Student: The target is a putative addiction module antidote protein from Bacteria.
Target sequence: MPTISHDESMAQVFREDPAYALDLLNSILEDGEPAELLIALRQMTKAFGGVQAVAESSGLNATQLYRTLSADGNPALSTLTAILKTMGLRLAVTPVKAA
Starting antibody Fv, heavy chain (HC) and light chain (LC), each numbered sequentially: VH: EVQLVESGGGLIQPGGSLRLSCAASGLKFKLDHMSWVRQAPGKGLEWVSVIFALDKTNYADSVKGRFTISRDNSKNTLYLQMNSLRAEDTAVYYCARLRVVRMSWGQGTLVTVSS VL: DIQMTQSPSSLSASVGDRVTITCQASQDISSYLNWYQQKPGKAPKLLIYDASNLATGVPSRFSGSGSGTDFTFTISSLQPEDIATYYCQQIYSLSYTFGQGTRLEIK

The predicted pose of the binder on its target:
């Protein structure tokens, strides 16, 4: 049995394969629920670092940042964009595909 | 929409082997944690095994050393190789997919281990 | 393995009743708990994920709460179609264990 939590296991995966993190994020954005996105962003923040920079740009400390990335959280847009920037990413909009 | 279809169940004698398959669609197969969950007749749900990112695996103690989970990402297919089968392995075996916190289920395939 | 203890094992209630099922984890699992409904001959259906989030298409009479080790699942007004067995499942560790189940019947 692994001795680590799901969150820690996923953080290790993101460090080993950053392209996996991008693919997972886009998969969630296509058809996921808010809780999935928030938990994935928390895992990615742990994996890629930049907690202090993200917290600072969002007006939060590290504890507040991780709390807002819980399933019940509601992060500000500035927090989302700051996290994406630590990954070298930005938000973009695309048309919704027909079913 | 995620669709999971199990196959390969049947009647087998104790000590025998059986390989289950689960064909997946509507998902990015290599991104997801894929699990087998079983349910003996009249009993509760029992997690069996998981394969997750980078093909890392974990097993319930009751099946370690006898069952092997694997997948073929080019075919979007999950497998469970079951060896040294016992009467207590009799169950409906479900394929399940976990992305972050949400789990999706197949309809199951019945494995009966009996003389 | 994280053990999940579910209470009660069976329950009988009338249409319109408030129904409460509890689940206790053997260690802190944060909010990593799902609730499922299973009808005879069918696969389990996800009702609530991550302790309190209602899955898409699930009626609002279903709810969940809790964190840490103690979790509660509630049906605010029982309907005839809610006859089923209900399971909790932890997804905190990579061993995804389930509670023993609660069989719900209508009086």
């Amino acid at each position: 049995m692994p001795t680590i939590s799901h969150d820690e296991s996923m953080a290790q995966v993101f460090r080993e394969d950053p392209a996996y993190a991008l693919d997972l994020l886009n998969s969630i954005l296509e058809d996921g629920e808010p809780a999935e996105l928030l938990i994935a962003l928390r895992q990615m923040t742990k994996a890629f670092g930049g907690v202090q920079a993200v917290a600072e740009s969002s007006g939060l400390n590290a504890t507040q940042l991780y709390r807002t990335l819980s399933a019940d959280g509601n992060p500000a847009l500035s927090t989302l964009t700051a996290i994406l920037k630590t990954m070298g990413l930005r938000l973009a909009v695309t048309p919704v595909k027909a079913a | 929409e995620v669709q999971l279809v199990e196959s390969g169940g049947g009647l087998i004698q104790p000590g025998g082997s059986l390989r289950l398959s689960c064909a997946a669609s509507g998902l990015k197969f290599k991104l997801d944690h894929m699990s087998w969950v079983r349910q003996a007749p009249g009993k509760g749900l029992e997690w069996v095994s998981v394969i997750f990112a980078l093909d890392k695996t974990n097993y319930a103690d009751s099946v370690k050393g006898r069952f092997t989970i694997s997948r073929d990402n080019s075919k979007n297919t999950l497998y469970l190789q079951m060896n040294s089968l016992r009467a207590e392995d009799t169950a409906v075996y479900y394929c399940a997919r976990l992305r972050v916190v949400r789990m999706s289920w197949g309809q199951g395939t019945l494995v009966t281990v009996s003389s | 393995d994280i053990q999940m203890t579910q209470s009660p094992s069976s329950l009988s209630a009338s249409v319109g009743d408030r129904v409460t099922i509890t689940c206790q984890a053997s260690q802190d699992i944060s909010s990593y708990l799902n609730w499922y409904q299973q009808k005879p001959g069918k696969a389990p259906k996800l009702l609530i994920y991550d302790a309190s989030n209602l899955a898409t298409g699930v009626p609002s009479r279903f709810s969940g709460s809790g964190s840490g080790t103690d979790f509660t699942f509630t049906i605010s007004s029982l309907q005839p179609e809610d006859i089923a067995t209900y399971y909790c499942q932890q997804i905190y560790s990579l061993s995804y264990t389930f509670g023993q189940g609660t069989r719900l019947e209508i009086k």
The structures and binding effects discussed here are all computed estimates, and only experiments could confirm them. The first design combines HC L31G/L54F with LC S52V. What do the old residues touch, and what follows?

Tutor: In CDR-H1, HC L31 packs on target Y20 and D23, and its backbone H-bonds to Y20. In CDR-H2, HC L54 packs on target E16. LC S52, in CDR-L2, only grazes target D72. Predicted affinity is about the same, so the starting sequence stays the parent. HC G31 keeps only faint contact with target V13 and Y20, while HC F54 packs on V13 and E16. The larger phenylalanine possibly offsets what glycine gives up.

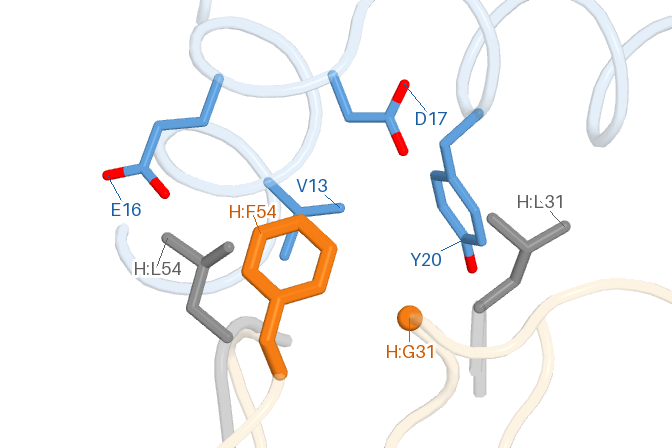
Gray old and orange new side chains for HC L31G and L54F, with target V13, E16, D17 and Y20 in blue. In every panel, a dashed line is a polar contact in that particular model; the description keeps to bonds found in a majority of the models.

Student: Next, LC S52I/Y92H on that same parent. What does Y92 do?

Tutor: LC Y92, in CDR-L3, packs on target S5, and its backbone H-bonds with the backbone of target H6. This design is predicted to stabilize the complex, and it becomes the parent sequence. LC H92 keeps the backbone pairing but not the packing on S5. LC I52 now packs on target A71, a sensible match of nonpolar side chains that may contribute, though the two substitutions are not separated.

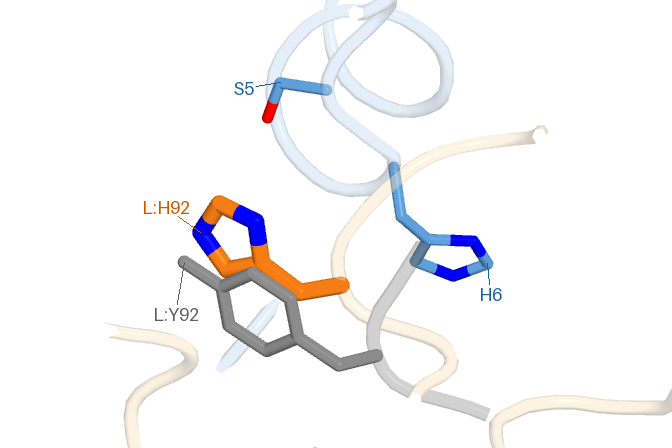
LC Y92H beside target S5 and H6.

Student: What about HC H33L/F52Y with LC I91L?

Tutor: HC H33 packs on target M10. HC F52 packs on target H6, S9, M10 and V13, and LC I91, in CDR-L3, lightly touches H6. The predictions put this design level with the parent sequence, which stays. HC L33 still packs on M10, HC Y52 holds S9 and V13, and LC L91 keeps its light touch. All three swaps preserve much of the original size, which probably helps them pass.

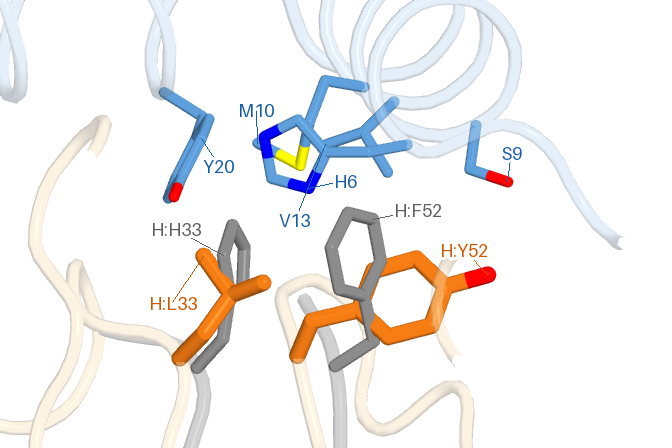
HC F52Y and H33L near target H6, S9, M10, V13 and Y20.

Student: Now LC S31D/I91T. S31 is in CDR-L1, isn't it?

Tutor: Yes, where it lightly touches target R42, while I91 is still near H6. Predicted affinity is lower, and the parent sequence is unchanged. LC D31 has no steady target contact, even though an acid might be expected to suit R42. LC T91 remains lightly against H6. These small contact changes don't explain the loss.

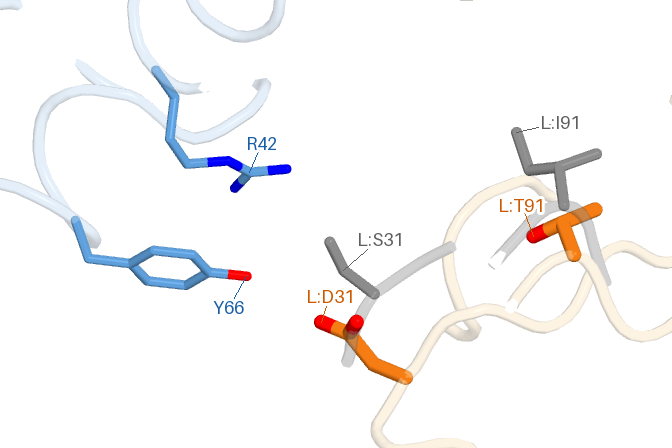
LC I91T and S31D, with target R42 and Y66.

Student: The next design is HC L31D/R99G/V101T. What is at stake in CDR-H3?

Tutor: HC R99 packs on target L24 and I28, H-bonds to S27, and forms salt bridges with target D31 and E36. HC V101 packs on I39, and HC L31 still covers target Y20 and D23. The design is predicted to destabilize the complex strongly, so it is dropped. The binder shifts on the target: HC D31 loses steady contact, HC G99 only brushes I4 and H6, and HC T101 moves to P2. Glycine removes both the charge and the bulk of R99, a likely part of the cost.

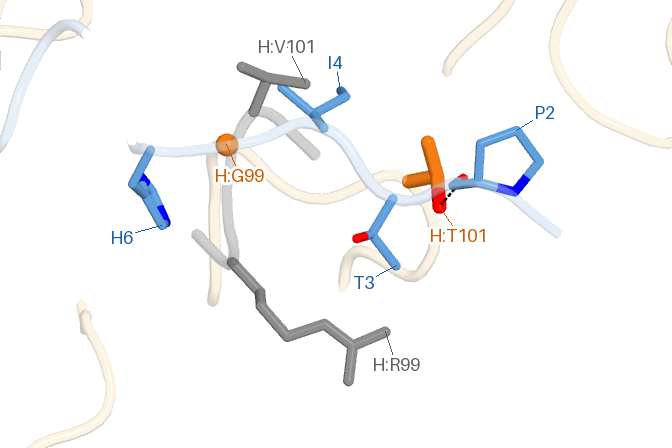
HC R99G and V101T near target P2, T3, I4 and H6, with the old binder laid onto the new pose.

Student: And HC L31Y with LC I91Y, two larger aromatics?

Tutor: The old leucine packs on target Y20 and D23, and the old isoleucine grazes H6. Predicted affinity is lower; the parent sequence stays. HC Y31 still packs on Y20, and LC Y91 gains packing on H6. However, HC F52 loses its packing on target S9, M10 and V13, so the added bulk may cost more than it brings.

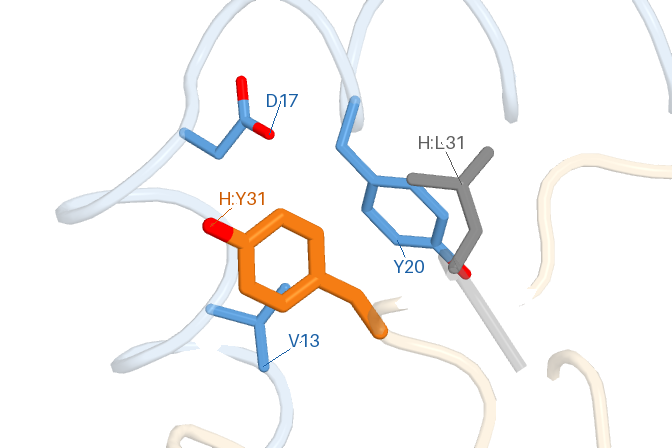
HC L31Y near target V13, D17 and Y20, with the old binder laid onto the new pose.

Student: How does HC H33F with LC Y49W compare?

Tutor: HC H33 packs on target M10. LC Y49, a framework residue, H-bonds to target E33 and packs on E33, A35 and I39. The outcome is about even, and the parent sequence is kept. HC F33 packs on H6 and M10; LC W49 loses the H-bond but packs on A35 and E36. Both positions keep a broad aromatic ring, which may be why little changes.

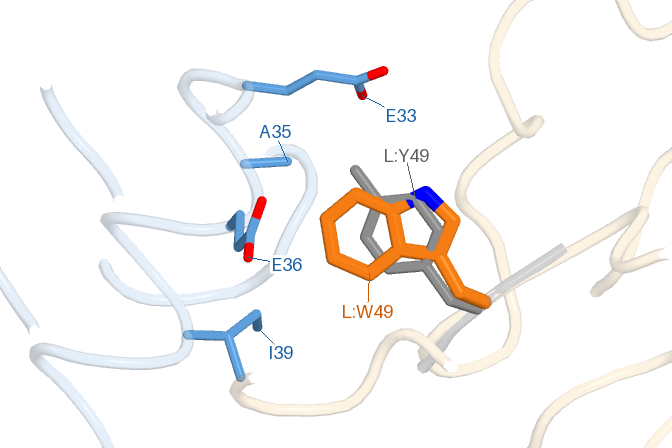
LC Y49W near target E33, A35, E36 and I39.

Student: Then HC V101L/LC S93D. What do V101 and S93 contribute?

Tutor: HC V101 packs on target I39, while LC S93, in CDR-L3, makes light contact with T3, I4, S5 and H6. Together the substitutions are predicted to stabilize the complex, giving a new parent sequence. HC L101 still packs on I39, and LC D93 H-bonds to T3 and packs on T3 and I4. A larger nonpolar side chain suits I39, but the pair can't be credited separately.

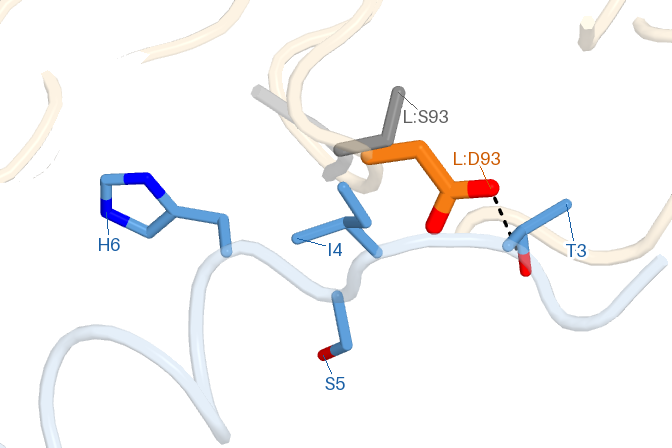
LC S93D near target T3, I4, S5 and H6.

Student: On that new parent, what about HC R102Q with LC I91V/D93H?

Tutor: HC R102, in CDR-H3, forms salt bridges with target E33 and E36. LC I91 now packs on H6, and LC D93 holds T3 and I4. Predicted affinity drops, so the parent remains. HC Q102 keeps an H-bond to E36, LC V91 only grazes H6, and LC H93 packs on T3 alone. Neutral glutamine can't replace arginine's charge beside two acids, a plausible part of the loss.

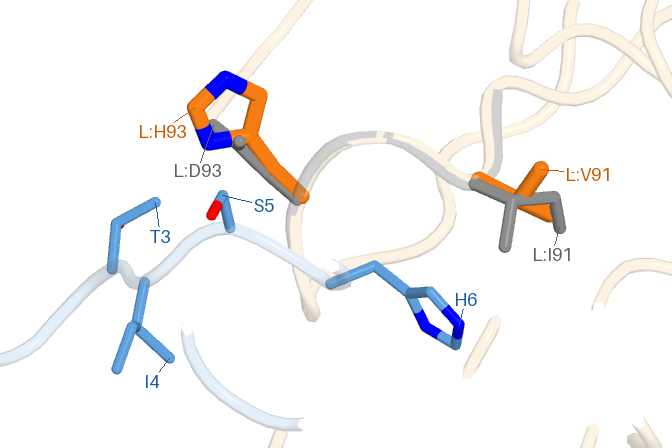
LC D93H and I91V near target T3, I4, S5 and H6.

Student: Next come HC L31M/R99I and LC Y49K.

Tutor: The old residues are HC L31 on target Y20 and D23, HC R99 bridging D31 and E36, and LC Y49 against E33, A35, E36 and I39. The complex is predicted to be greatly destabilized, and the design is not carried forward. HC M31 has no steady contact, and HC I99 barely reaches L24 and E36. LC K49 gains a salt bridge with E33 but loses the packing. Uncharged isoleucine is a poor stand-in for arginine near acids, though three changes are mixed here.

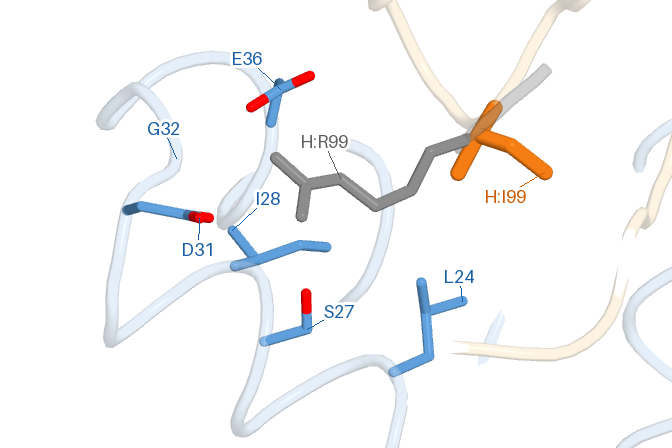
HC R99I near target L24, S27, I28, D31, G32 and E36.

Student: What does HC F52I do alongside LC I91S/Y96R?

Tutor: HC F52 packs on target S9 and M10, LC I91 packs on H6, and LC Y96, in CDR-L3, H-bonds to H6. Predicted affinity is far lower, leaving the parent in place. HC I52 makes only slight contact with V13, while LC S91 and LC R96 barely meet H6. Losing aromatic surface at HC 52 and a nonpolar side chain at LC 91 probably hurts, but the shares are unknown.

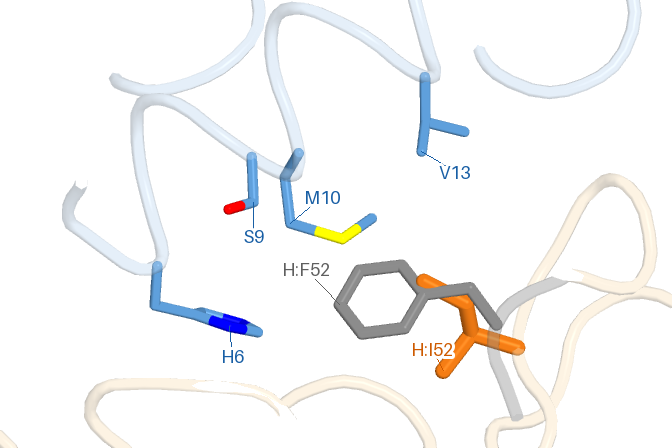
HC F52I near target H6, S9, M10 and V13.

Student: And HC F52L with LC Y49G?

Tutor: The phenylalanine packs on target S9 and M10; the tyrosine H-bonds to E33 and packs on E33, A35, E36 and I39. This pair is predicted to destabilize the complex, so the parent stays. HC L52 only grazes S9, and LC G49 has no steady contact. Glycine has no side chain to fill the space tyrosine occupied, a likely contributor.

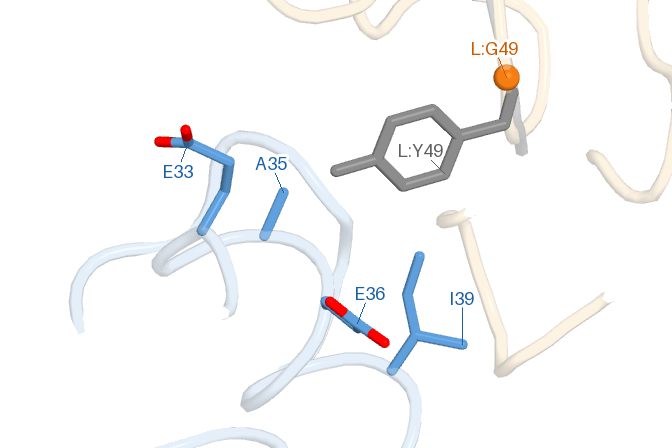
LC Y49G near target E33, A35, E36 and I39.

Student: Consider LC Y49F/D93F/Y96N, all on the light chain.

Tutor: Y49 makes the contacts just described, D93 H-bonds to target T3 and packs on T3 and I4, and Y96 H-bonds to H6. Predicted affinity is lower, and the parent is retained. LC F49 packs only on A35 and I39, LC F93 packs on T3 and S5, and LC N96 has no steady contact. Phenylalanine lacks tyrosine's hydroxyl, so polar contact is lost, but that alone needn't explain the result: LC W49 also lost the H-bond without a clear penalty.

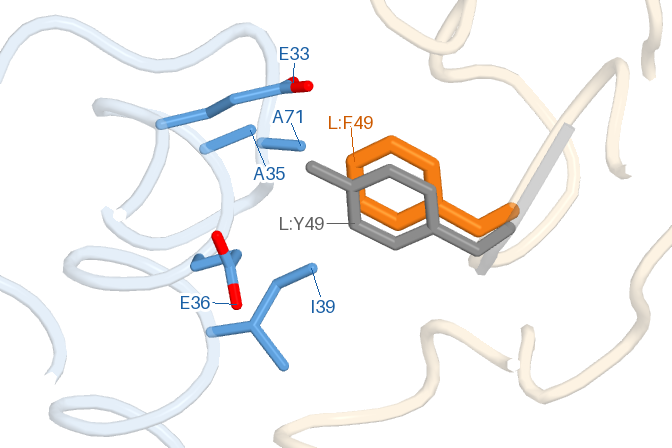
LC Y49F near target E33, A35, E36, I39 and A71.

Student: Now HC L31D/R99Q. How do these sit against the target's acids?

Tutor: HC L31 packs on target Y20 and D23, and HC R99 bridges D31 and E36 while packing on L24 and I28. Predicted affinity is essentially unchanged, so the parent stays. HC D31 still packs on Y20 despite a like charge near target D17, and HC Q99 packs on L24 without the salt bridges. New H-bonds from HC D32 to Y20 and HC H33 to S9 may compensate.

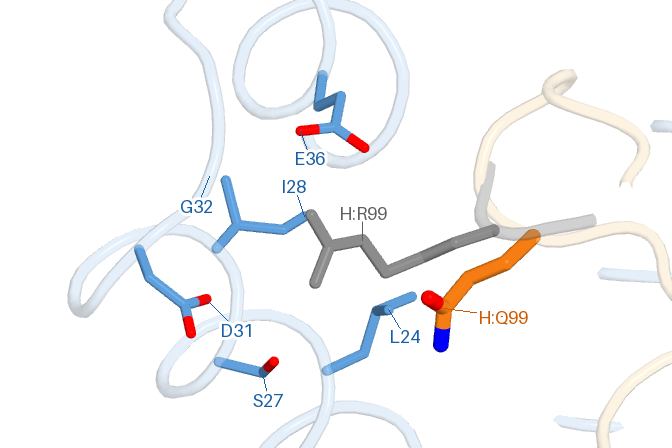
HC R99Q near target L24, S27, I28, D31, G32 and E36.

Student: What about LC Y32Q/D50R/I91P?

Tutor: LC Y32, in CDR-L1, H-bonds to target D7 and packs on it. LC D50, in CDR-L2, packs on I39 and forms a salt bridge with R42; LC I91 packs on H6. The design is predicted to bind less tightly and isn't adopted. LC Q32 keeps the H-bond, LC P91 barely touches H6, and LC R50 bridges D7 but sits near R42. Two positive charges repel, a probable part of the cost.

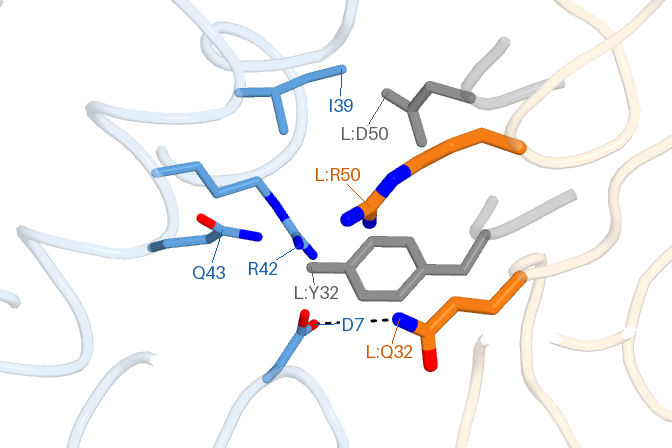
LC D50R and Y32Q near target D7, I39, R42 and Q43.

Student: Then LC D93S/L94V?

Tutor: LC D93 H-bonds to target T3 and packs on T3 and I4. LC L94, also in CDR-L3, packs on I4, H6 and S9 and pairs backbone to backbone with I4. There is no clear predicted change, and the parent holds. LC S93 still packs on T3; LC V94 keeps the backbone pairing and I4 but loses H6 and S9. Valine is smaller yet still nonpolar, which may soften the loss.

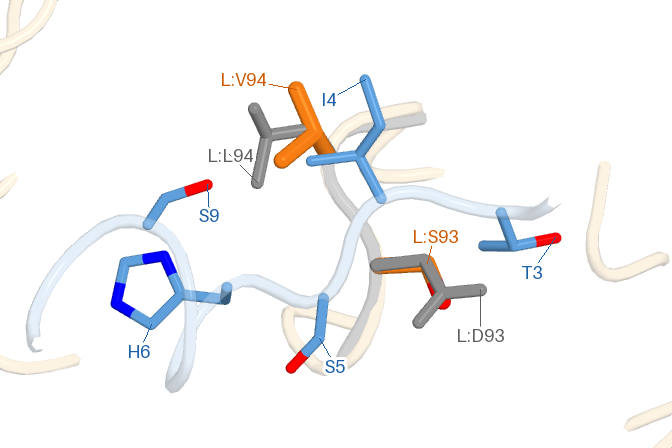
LC L94V and D93S near target T3, I4, S5, H6 and S9.

Student: HC F52Y returns here, with HC V100A and LC N53A. What do they replace?

Tutor: HC F52 packs on target S9 and M10, HC V100, in CDR-H3, on I28, I39 and A40, and LC N53, in CDR-L2, on A35. The trio is predicted to stabilize the complex and becomes the parent sequence. HC Y52 keeps S9, HC A100 packs on E36 and I39, and LC A53 lightly touches A35 and A71. HC H33 gains an H-bond to S9, but several packing contacts disappear, so the contacts don't clearly explain the gain.

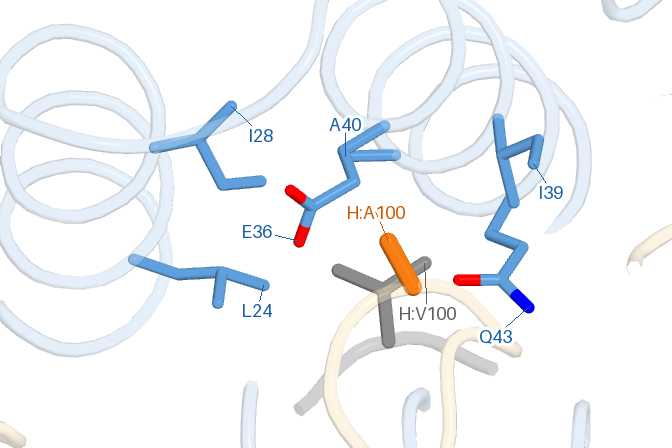
HC V100A near target L24, I28, E36, I39, A40 and Q43.

Student: On this parent, what happens with LC T56K/D93I?

Tutor: LC T56, in CDR-L2, H-bonds to target E33 through both backbone and side chain, while LC D93 packs on T3. Predicted affinity is about the same, so the parent is unchanged. LC K56 keeps the backbone H-bond and packs on E33; LC I93 packs on T3 and S5. The surviving contacts fit a neutral result.

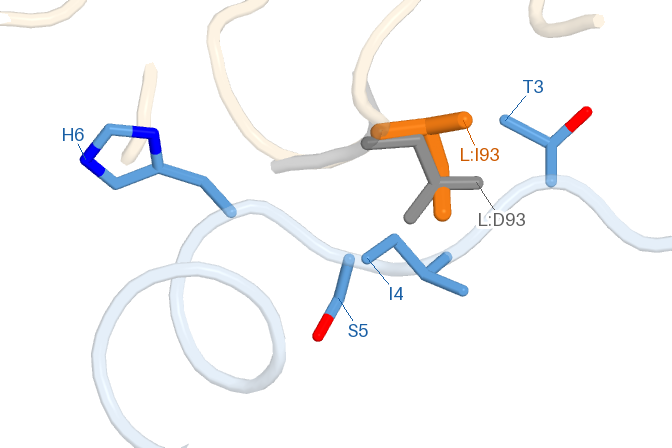
LC D93I near target T3, I4, S5 and H6.

Student: Which sequence stands at the end, and what does this target want from a binder?

Tutor: The best design carries HC F52Y/V100A/V101L and LC S52I/N53A/Y92H/S93D, with predicted affinity far higher than the start.
Final sequence: VH: EVQLVESGGGLIQPGGSLRLSCAASGLKFKLDHMSWVRQAPGKGLEWVSVIYALDKTNYADSVKGRFTISRDNSKNTLYLQMNSLRAEDTAVYYCARLRALRMSWGQGTLVTVSS VL: DIQMTQSPSSLSASVGDRVTITCQASQDISSYLNWYQQKPGKAPKLLIYDAIALATGVPSRFSGSGSGTDFTFTISSLQPEDIATYYCQQIHDLSYTFGQGTRLEIK

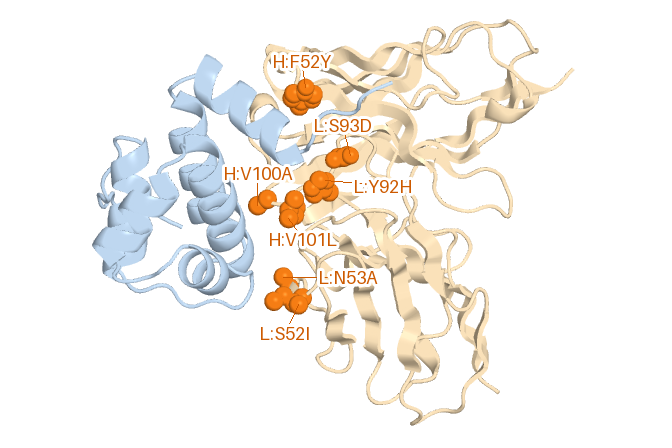
The whole final complex, target pale blue and binder pale orange, with side chains changed from the start as orange spheres.

Tutor: The predictions favor positive charge in CDR-H3 facing the target's acids: HC R102 at E33 and E36, and HC R99 at D31 and E36. Glycine or isoleucine at HC 99 appears only in strongly weakened designs, yet glutamine passes, so the charge there is helpful rather than proven essential. HC 101 suits a nonpolar side chain against I39, with leucine in the best design.

An aromatic looks best at HC 52, since isoleucine and leucine both accompany losses. At LC 49, tyrosine or tryptophan holds up, while glycine, lysine and phenylalanine appear in weaker designs. LC Y96 is worth keeping for its H-bond to H6, and LC D50 for its match with R42. At LC 91, isoleucine or leucine is safest; smaller, polar or bulkier choices all come with losses.

HC 31, HC 33 and LC 93 tolerate more variety, depending on what changes alongside them. The things to avoid are removing bulk at the aromatic positions, placing positive charge beside R42, and stripping charge from CDR-H3. Most of these substitutions were combined, so each lesson is a lead to test singly.